# Side-chain swaps in a nanobody against ribosomal protein uS8

The target is small ribosomal subunit protein uS8 from Nitratidesulfovibrio vulgaris.

Target sequence: MLTDPIADMLTRIRNAHLALHKEVSVPRSKMKESLAAILKQEGYIEDVATEEGSIKLTLKYFKGKPVISGLKRVSKPGRRVYVGMHEIPKVQNGLGICILSTSRGVMDGNSAHESKVGGELLCEIW

Starting nanobody, numbered sequentially: QVQLQESGGGLVQAGGSLRLSCTTSGRTSSINGISWFRQAPGEEREFVGAISSSGDFTDYADSVKGRFTISRDNAKNTFYLQMNSLKTEDTAVYYCAALVIRRGILSDYYQYWGQGTQVTVSS

Computed backbone of the complex, before any changes:
Amino acid sequence: MLTDPIADMLTRIRNAHLALHKEVSVPRSKMKESLAAILKQEGYIEDVATEEGSIKLTLKYFKGKPVISGLKRVSKPGRRVYVGMHEIPKVQNGLGICILSTSRGVMDGNSAHESKVGGELLCEIW
Amino acid sequence: QVQLQESGGGLVQAGGSLRLSCTTSGRTSSINGISWFRQAPGEEREFVGAISSSGDFTDYADSVKGRFTISRDNAKNTFYLQMNSLKTEDTAVYYCAALVIRRGILSDYYQYWGQGTQVTVSS
Repeated sequence: MLTDPIADMLTRIRNAHLALHKEVSVPRSKMKESLAAILKQEGYIEDVATEEGSIKLTLKYFKGKPVISGLKRVSKPGRRVYVGMHEIPKVQNGLGICILSTSRGVMDGNSAHESKVGGELLCEIW
Repeated sequence: QVQLQESGGGLVQAGGSLRLSCTTSGRTSSINGISWFRQAPGEEREFVGAISSSGDFTDYADSVKGRFTISRDNAKNTFYLQMNSLKTEDTAVYYCAALVIRRGILSDYYQYWGQGTQVTVSS
């Protein structure tokens, strides 16, 4: 039983990059599909494919090195973190992103600010 | 504390083949992957391709895709760059480089370089 499926996904992505794997699979969920889509859209991973019961992430490298420099789980079961639109952090002075769960869906911090919503601060990527 | 030595360079006719070797020594168990780069006179160093230490990931620059193949030996201390269908524009000094990611922190990496080996493709 996973107590934090988002942390599990981020850990699998981190470990796969450390081993320089081409791909990593995680158990499928709507939340994880949304996170993967944002990672692809922001250029942190190469591709996302949905399979029965799983999501396959094609990892992205530039000149033999992972494109992702770090992943941080912020809000956790048992200690949730919520921010208003004016409290959305600038990850790595704008060189990274954060991802929020908002009333308008799962989105990156810049999109949440433009939509004038806050939400649960899920994770930071840089 | 990883040392790399390239070998196998030389003169080859266009259309020919050549295999370069990259022999690793020192703390080789810390190597996460091996990359090949090349540099022609007056140009910036160009990425050629990479292989993970496990061998299950490879990637190639578009200019060499389909012609070059990176592989490793069973002992994992020697890596190869097989170059087929060589063109005059492949003429360069070829370097291998080892990526070491320290303490499981993706941003805490170091890259060790070999001294390079010359490849000259004549028409």

All structures and the effects of all swaps come from computer predictions, with nothing measured.

Candidate 1. In the binder, Ser54 to His changes a residue with no steady target contact, and Gln111 to Asp one that grazes target Lys65. Together they give a far lower predicted affinity than the starting design, which remains the current lead. No reliable binding arrangement emerges, and the sparse original contacts do not explain why.

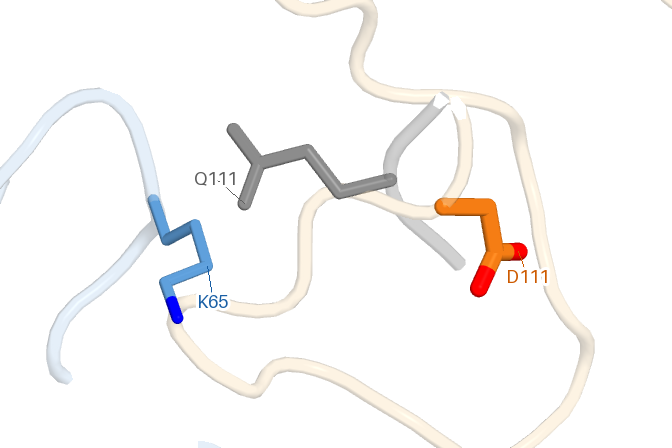
Gln111 to Asp beside target Lys65, with the old side chain gray, the new one orange and the target blue. Dashes in these pictures mark polar contacts in a single prediction; a bond that most other predictions lack is treated as absent in the text.

Candidate 2. Ser54 to Asn comes with Asp56 to Leu, which replaces a hydrogen-bond partner of target His21. This variant is predicted to associate much less readily than the current lead. Its placement is uncertain, but leucine's side chain cannot hydrogen-bond, which may contribute.

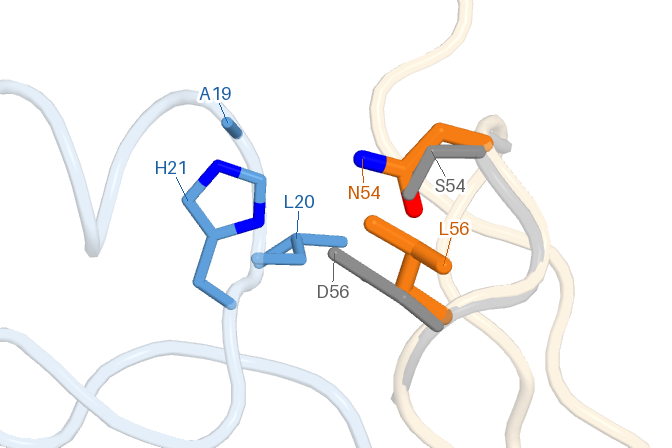
Asp56 to Leu and Ser54 to Asn near target Ala19, Leu20 and His21.

Candidate 3. Ser52 to Asp and Leu99 to Ile alter two residues resting on target Leu20, the second also on target Lys65. The computed call is greatly weakened binding, with no dependable pose. A charge beside a nonpolar patch could be costly, as could isoleucine's branching near the backbone.

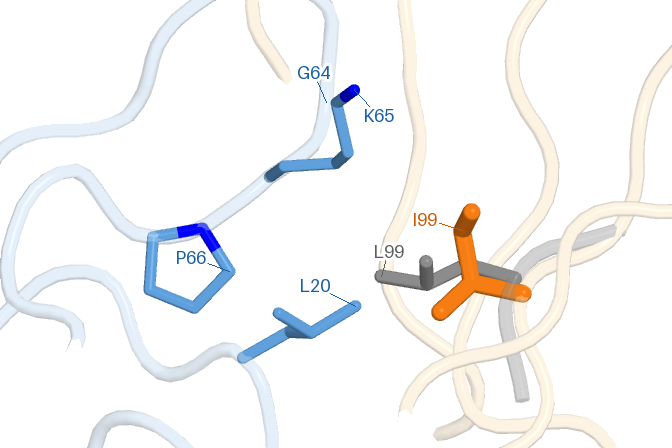
Leu99 to Ile near target Leu20, Gly64, Lys65 and Pro66.

Candidate 4. Asn32 to Met replaces a residue that hydrogen-bonds to the backbone of target Leu18 and touches target Leu20. Leu106 to Thr replaces one nestled against target His17, Leu18, Ile68 and Ser69. In silico, affinity declines steeply. The geometry is unresolved, though losing either a polar contact or hydrophobic bulk is a plausible cause.

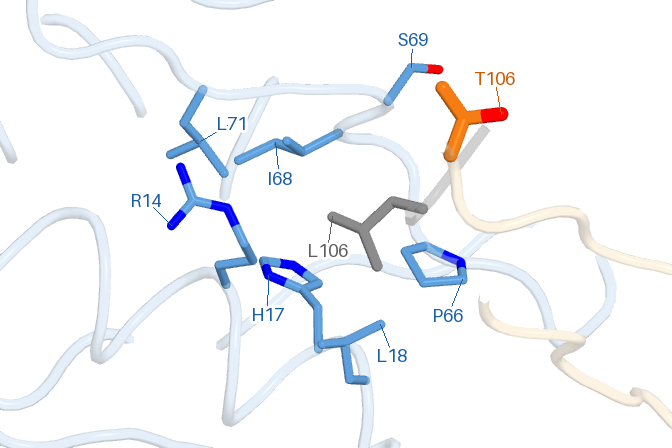
Leu106 to Thr among target His17, Leu18, Ile68 and Ser69.

Candidate 5. Ser52 to Leu enlarges a neighbor of target Leu20, while Leu106 to Val shortens the side chain lying against target Leu18 and Ile68. Introduced into the binder, they severely compromise predicted affinity. Without a trustworthy pose, crowding at 52 and insufficient reach at 106 remain guesses.

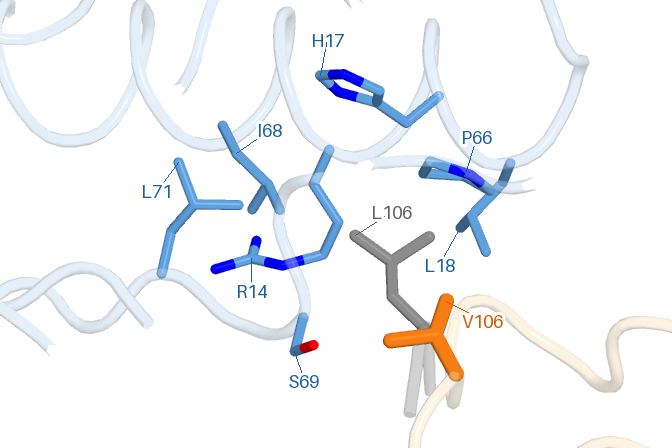
Leu106 to Val among target His17, Leu18, Ile68 and Ser69.

Candidate 6. Ser52 to Met again changes the contact with target Leu20, and Tyr109 to Gln replaces a residue that both leans on and hydrogen-bonds to target Lys65. The variant is expected to associate far less readily, and finds no clear position. Methionine may be too large, or glutamine may cover lysine's carbon chain less well than a ring does.

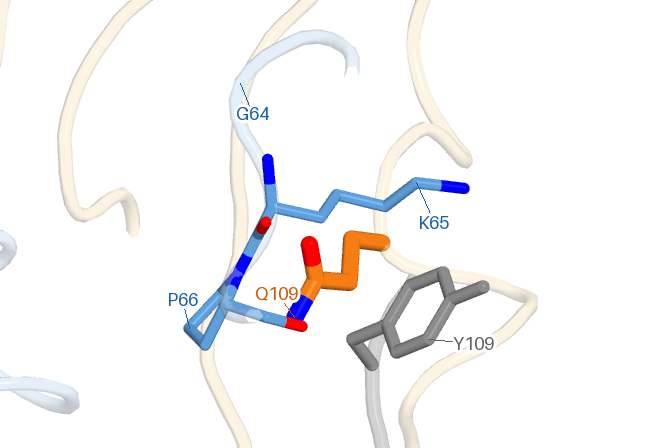
Tyr109 to Gln near target Gly64, Lys65 and Pro66.

Candidate 7. Phe57 to Leu removes a ring spanning target Leu20, His21, Lys22 and Tyr61, while Leu106 to Tyr adds one by target Leu18 and Ile68. Binding is predicted to be much weaker, so the starting design is still the current lead. The new contacts are uncertain, but the two sites may need different shapes, one flat and one compact.

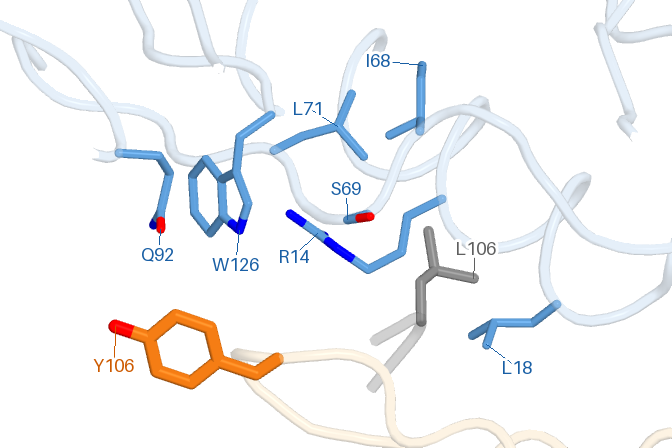
Leu106 to Tyr near target Arg14, Leu18, Ile68 and Trp126.

Candidate 8. Asn32 to Ser shortens the partner of the target's Leu18 backbone, and Phe57 to Tyr adds a hydroxyl to the ring beside target Leu20 and Tyr61. Computed affinity improves, and both swaps enter the current lead. Ser32 preserves the asparagine's contacts, while Tyr57 trades target His21 for Gly64. Binder Asp56 gains a hydrogen bond to the target's Lys22 backbone and binder Leu106 reaches target Arg14, although binder Phe37 leaves target Lys63. The loops may seat better, through either swap or both.

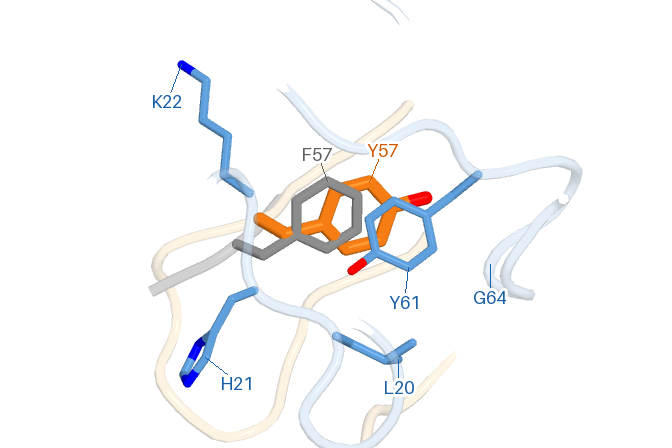
Phe57 to Tyr among target Leu20, His21, Lys22, Tyr61 and Gly64.

Candidate 9. Asp56 to Ser changes the hydrogen-bond partner of target His21 and Lys22, and Leu106 to Ile reshapes the contact with target Arg14, His17, Leu18, Ile68 and Ser69. The pair gives a sharply reduced modelled affinity and is dropped. Ile106 keeps those neighbors and adds target Pro66, and binder Tyr57 gains a hydrogen bond to the target's Gly64 backbone. However, Ser56 holds only the target's Lys22 backbone. The missing histidine bond or a strained isoleucine fit may outweigh the added contacts.

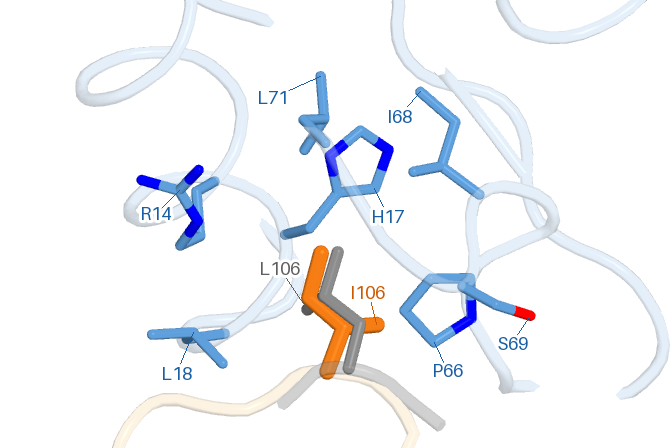
Leu106 to Ile among target Arg14, His17, Leu18, Pro66 and Ile68.

Candidate 10. Tyr57 to Phe removes the hydroxyl from the ring touching target Tyr61 and Gly64, and Ser107 to Thr enlarges a residue that brushes target Ser69. The variant is predicted to associate far less readily than the current lead. No firm pose shows whether the lost hydroxyl or the added methyl matters more.

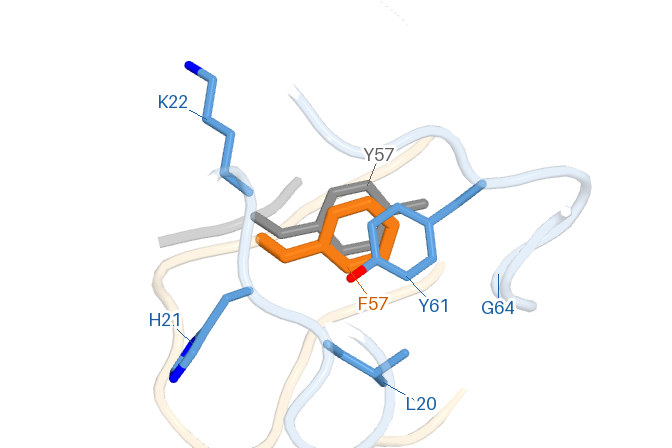
Tyr57 to Phe among target Leu20, Lys22, Tyr61 and Gly64.

Candidate 11. Ser32 to Phe replaces the small partner of the target's Leu18 backbone, and Tyr57 to Met replaces the ring against target Leu20 and Tyr61. The prediction calls for greatly weakened binding, with no reliable placement. Losing a hydrogen-bonding group at 32 or a flat surface at 57 could account for it.

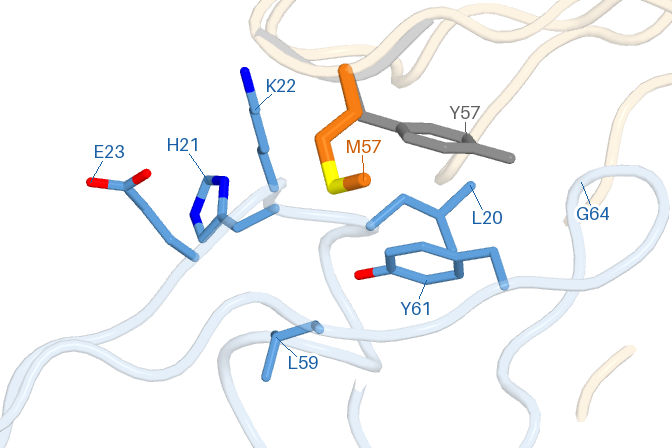
Tyr57 to Met among target Leu20, Lys22, Tyr61 and Gly64.

Candidate 12. Ser35 to Tyr enlarges a residue at the edge of target Lys63 and Gly64, and Ile101 to Phe enlarges one resting on target Leu18. In silico, affinity improves, making this the current lead. Binder Tyr35 and Tyr57 both hydrogen-bond to the target's Gly64 backbone. Phe101 covers target Leu18, Leu20 and Pro66, while binder Leu99 loosens its contacts. Broader hydrophobic coverage or the added bonds may explain the gain.

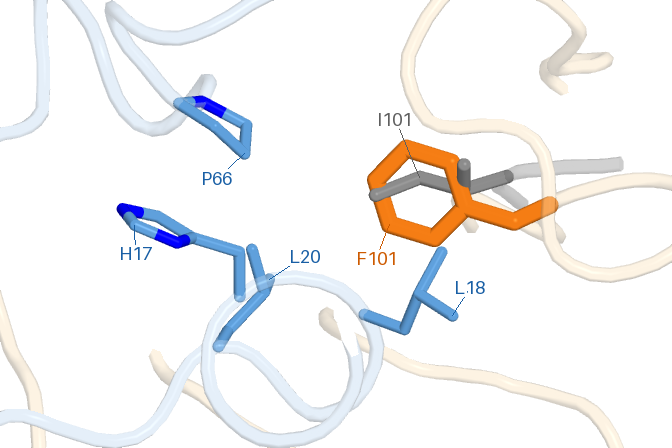
Ile101 to Phe near target His17, Leu18, Leu20 and Pro66.

Candidate 13. Ile105 to Asp puts a charge at a position skimming target Leu18, and Tyr110 to Phe changes a residue without steady target contact. Introduced together, they badly compromise predicted affinity and are set aside. The pose is uncertain, but aspartate may suit the nearby leucine poorly or disturb the binder's CDR3 loop.

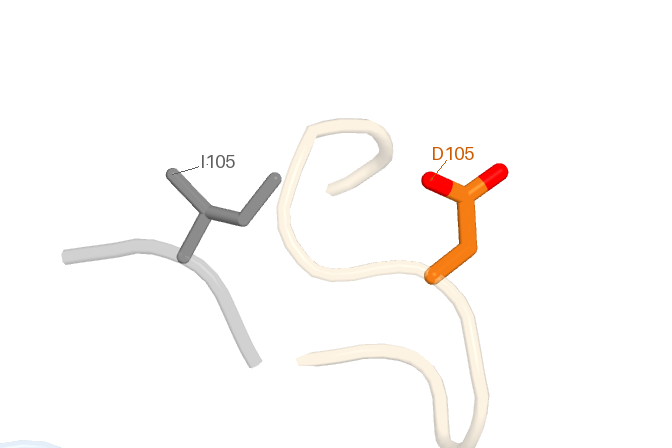
Ile105 to Asp, with no target residue near enough to draw.

Candidate 14. Asp56 to Ser again alters the link to target His21 and Lys22, now with Leu106 to Thr at the patch around target Leu18 and Ile68. This variant is expected to associate much less readily, and has no convincing pose. Both swaps have appeared in other unfavorable pairs, which casts suspicion on each without isolating either.

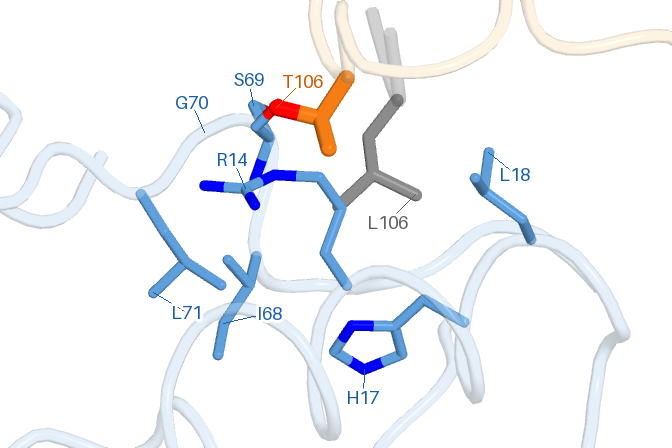
Leu106 to Thr among target Arg14, His17, Leu18 and Ile68.

Candidate 15. Leu99 to Lys changes a residue now only grazing target Leu20 and Lys65, and Gly104 to Asn one grazing target Arg14 and Leu18. The computed verdict is far weaker binding, with the geometry unresolved. The two lysines might repel, or the loop might need glycine's flexibility.

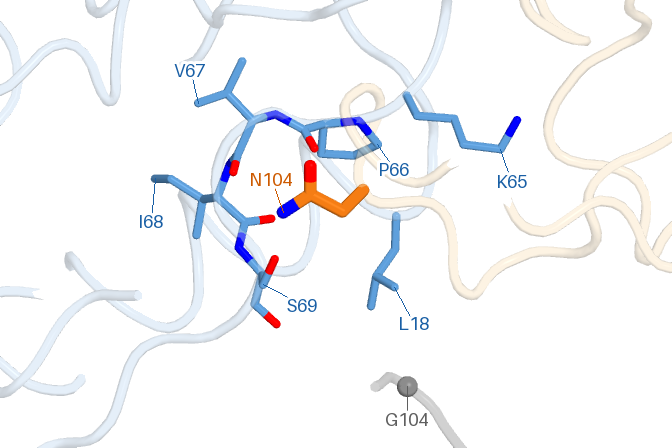
Gly104 to Asn near target Leu18, Lys65, Pro66 and Ile68.

Candidate 16. Asp56 to Pro replaces the partner of target His21 and Lys22, and Gly104 to Leu adds bulk near target Arg14 and Leu18. Modelled affinity falls far below the current lead's. Leu104 settles against target Leu18, but the binder shifts and Pro56 makes neither of aspartate's hydrogen bonds. Bonds to target Gly64 and Lys65 also disappear, as does packing against target Arg14. Either swap could distort its loop by restricting the backbone.

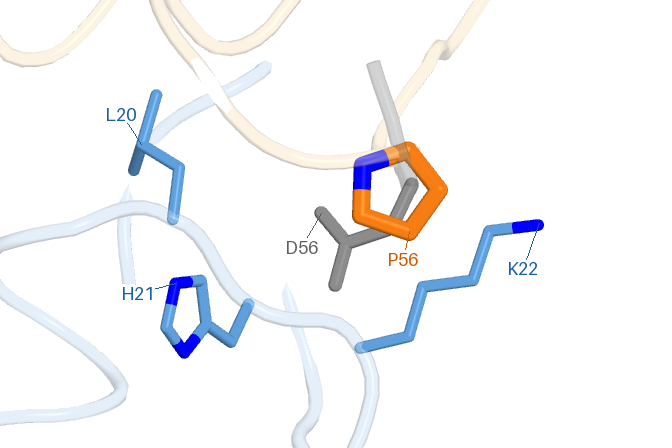
Asp56 to Pro near target Leu20, His21 and Lys22.

Candidate 17. Ser32 to Arg replaces the residue bonded to the target's Leu18 backbone, and Ile105 to Thr one lightly touching the same leucine. The swaps give a much poorer predicted affinity and no dependable pose. Arginine may be too bulky, consistent with the pairs containing methionine or phenylalanine at 32.

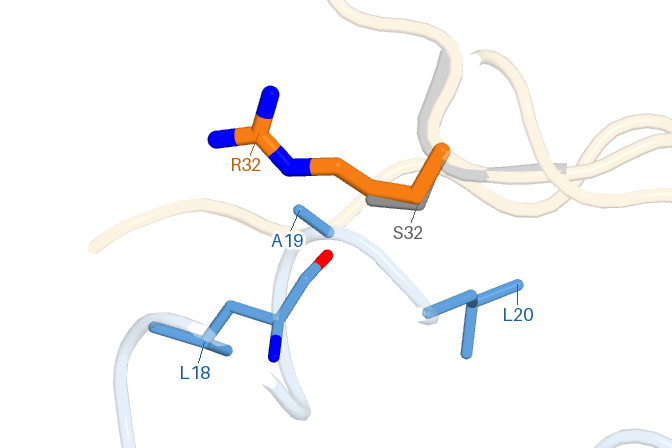
Ser32 to Arg near target Leu18, Ala19 and Leu20.

Candidate 18. Tyr35 to Ser removes a side chain hydrogen-bonded to the target's Gly64 backbone, and Tyr110 to Phe changes one with no steady target contact. The variant is predicted to associate more readily than the current lead, and both swaps are kept. Ser35 only skims the target, binder Tyr57 loses its own bond to target Gly64, and Phe110 makes no stable contact. Binder Leu99 regains its packing against target Leu20 and Lys65, which may help, though the contacts explain the gain only partly. In hindsight, Phe101 seems the likelier benefit in candidate 12, and Asp105 the likelier liability in candidate 13.

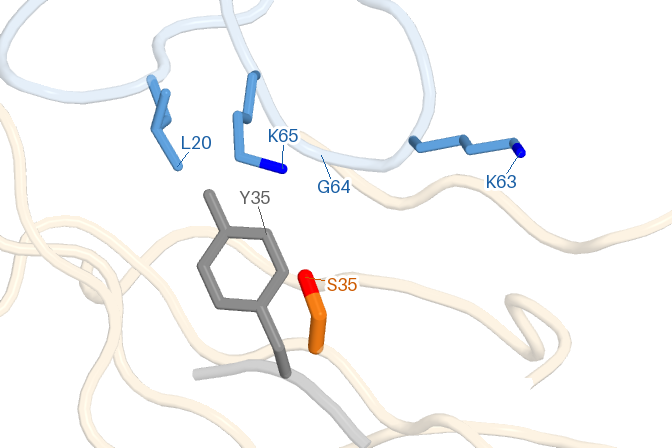
Tyr35 to Ser near target Leu20, Lys63, Gly64 and Lys65.

Candidate 18 is the best design overall, with predicted binding far better than the start. It carries Asn32 to Ser, Phe57 to Tyr, Ile101 to Phe and Tyr110 to Phe, and its interface is modelled with confidence.

Final sequence: QVQLQESGGGLVQAGGSLRLSCTTSGRTSSISGISWFRQAPGEEREFVGAISSSGDYTDYADSVKGRFTISRDNAKNTFYLQMNSLKTEDTAVYYCAALVFRRGILSDYFQYWGQGTQVTVSS

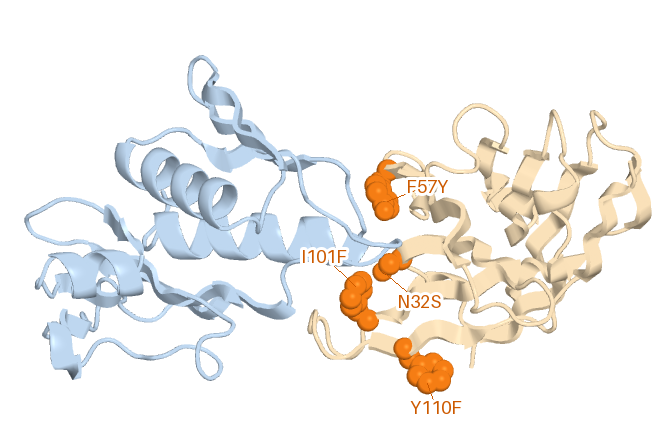
The final complex, with the target pale blue, the binder pale orange and side chains that differ from the start as orange spheres.

The predictions favor a binder that covers target Leu18 and Leu20 with well-fitted nonpolar groups and surrounds them with hydrogen bonds. That means phenylalanine at 101 against target Leu18 and Pro66, leucine at 99 against target Leu20 and Lys65, and tyrosine at 57 across target Leu20, Lys22 and Tyr61. Leucine is favored at 106, between the target's helix and its Ile68 and Ser69.

The preferred polar residues are small: serine at 32 for the target's Leu18 backbone, serine at 52 beside target Leu20, and aspartate at 56 for target His21 and Lys22. Binder Tyr109 and Gln111 hold target Lys65, while binder Ser107 pairs backbone to backbone with target Ser69.

Because swaps come in pairs, each single-position preference is an inference. With that caution, the predictions argue against bulk at 32 or 52, new charges at 52, 99 or 105, loss of the ring at 57, and replacing binder Asp56, Gly104 or Leu106.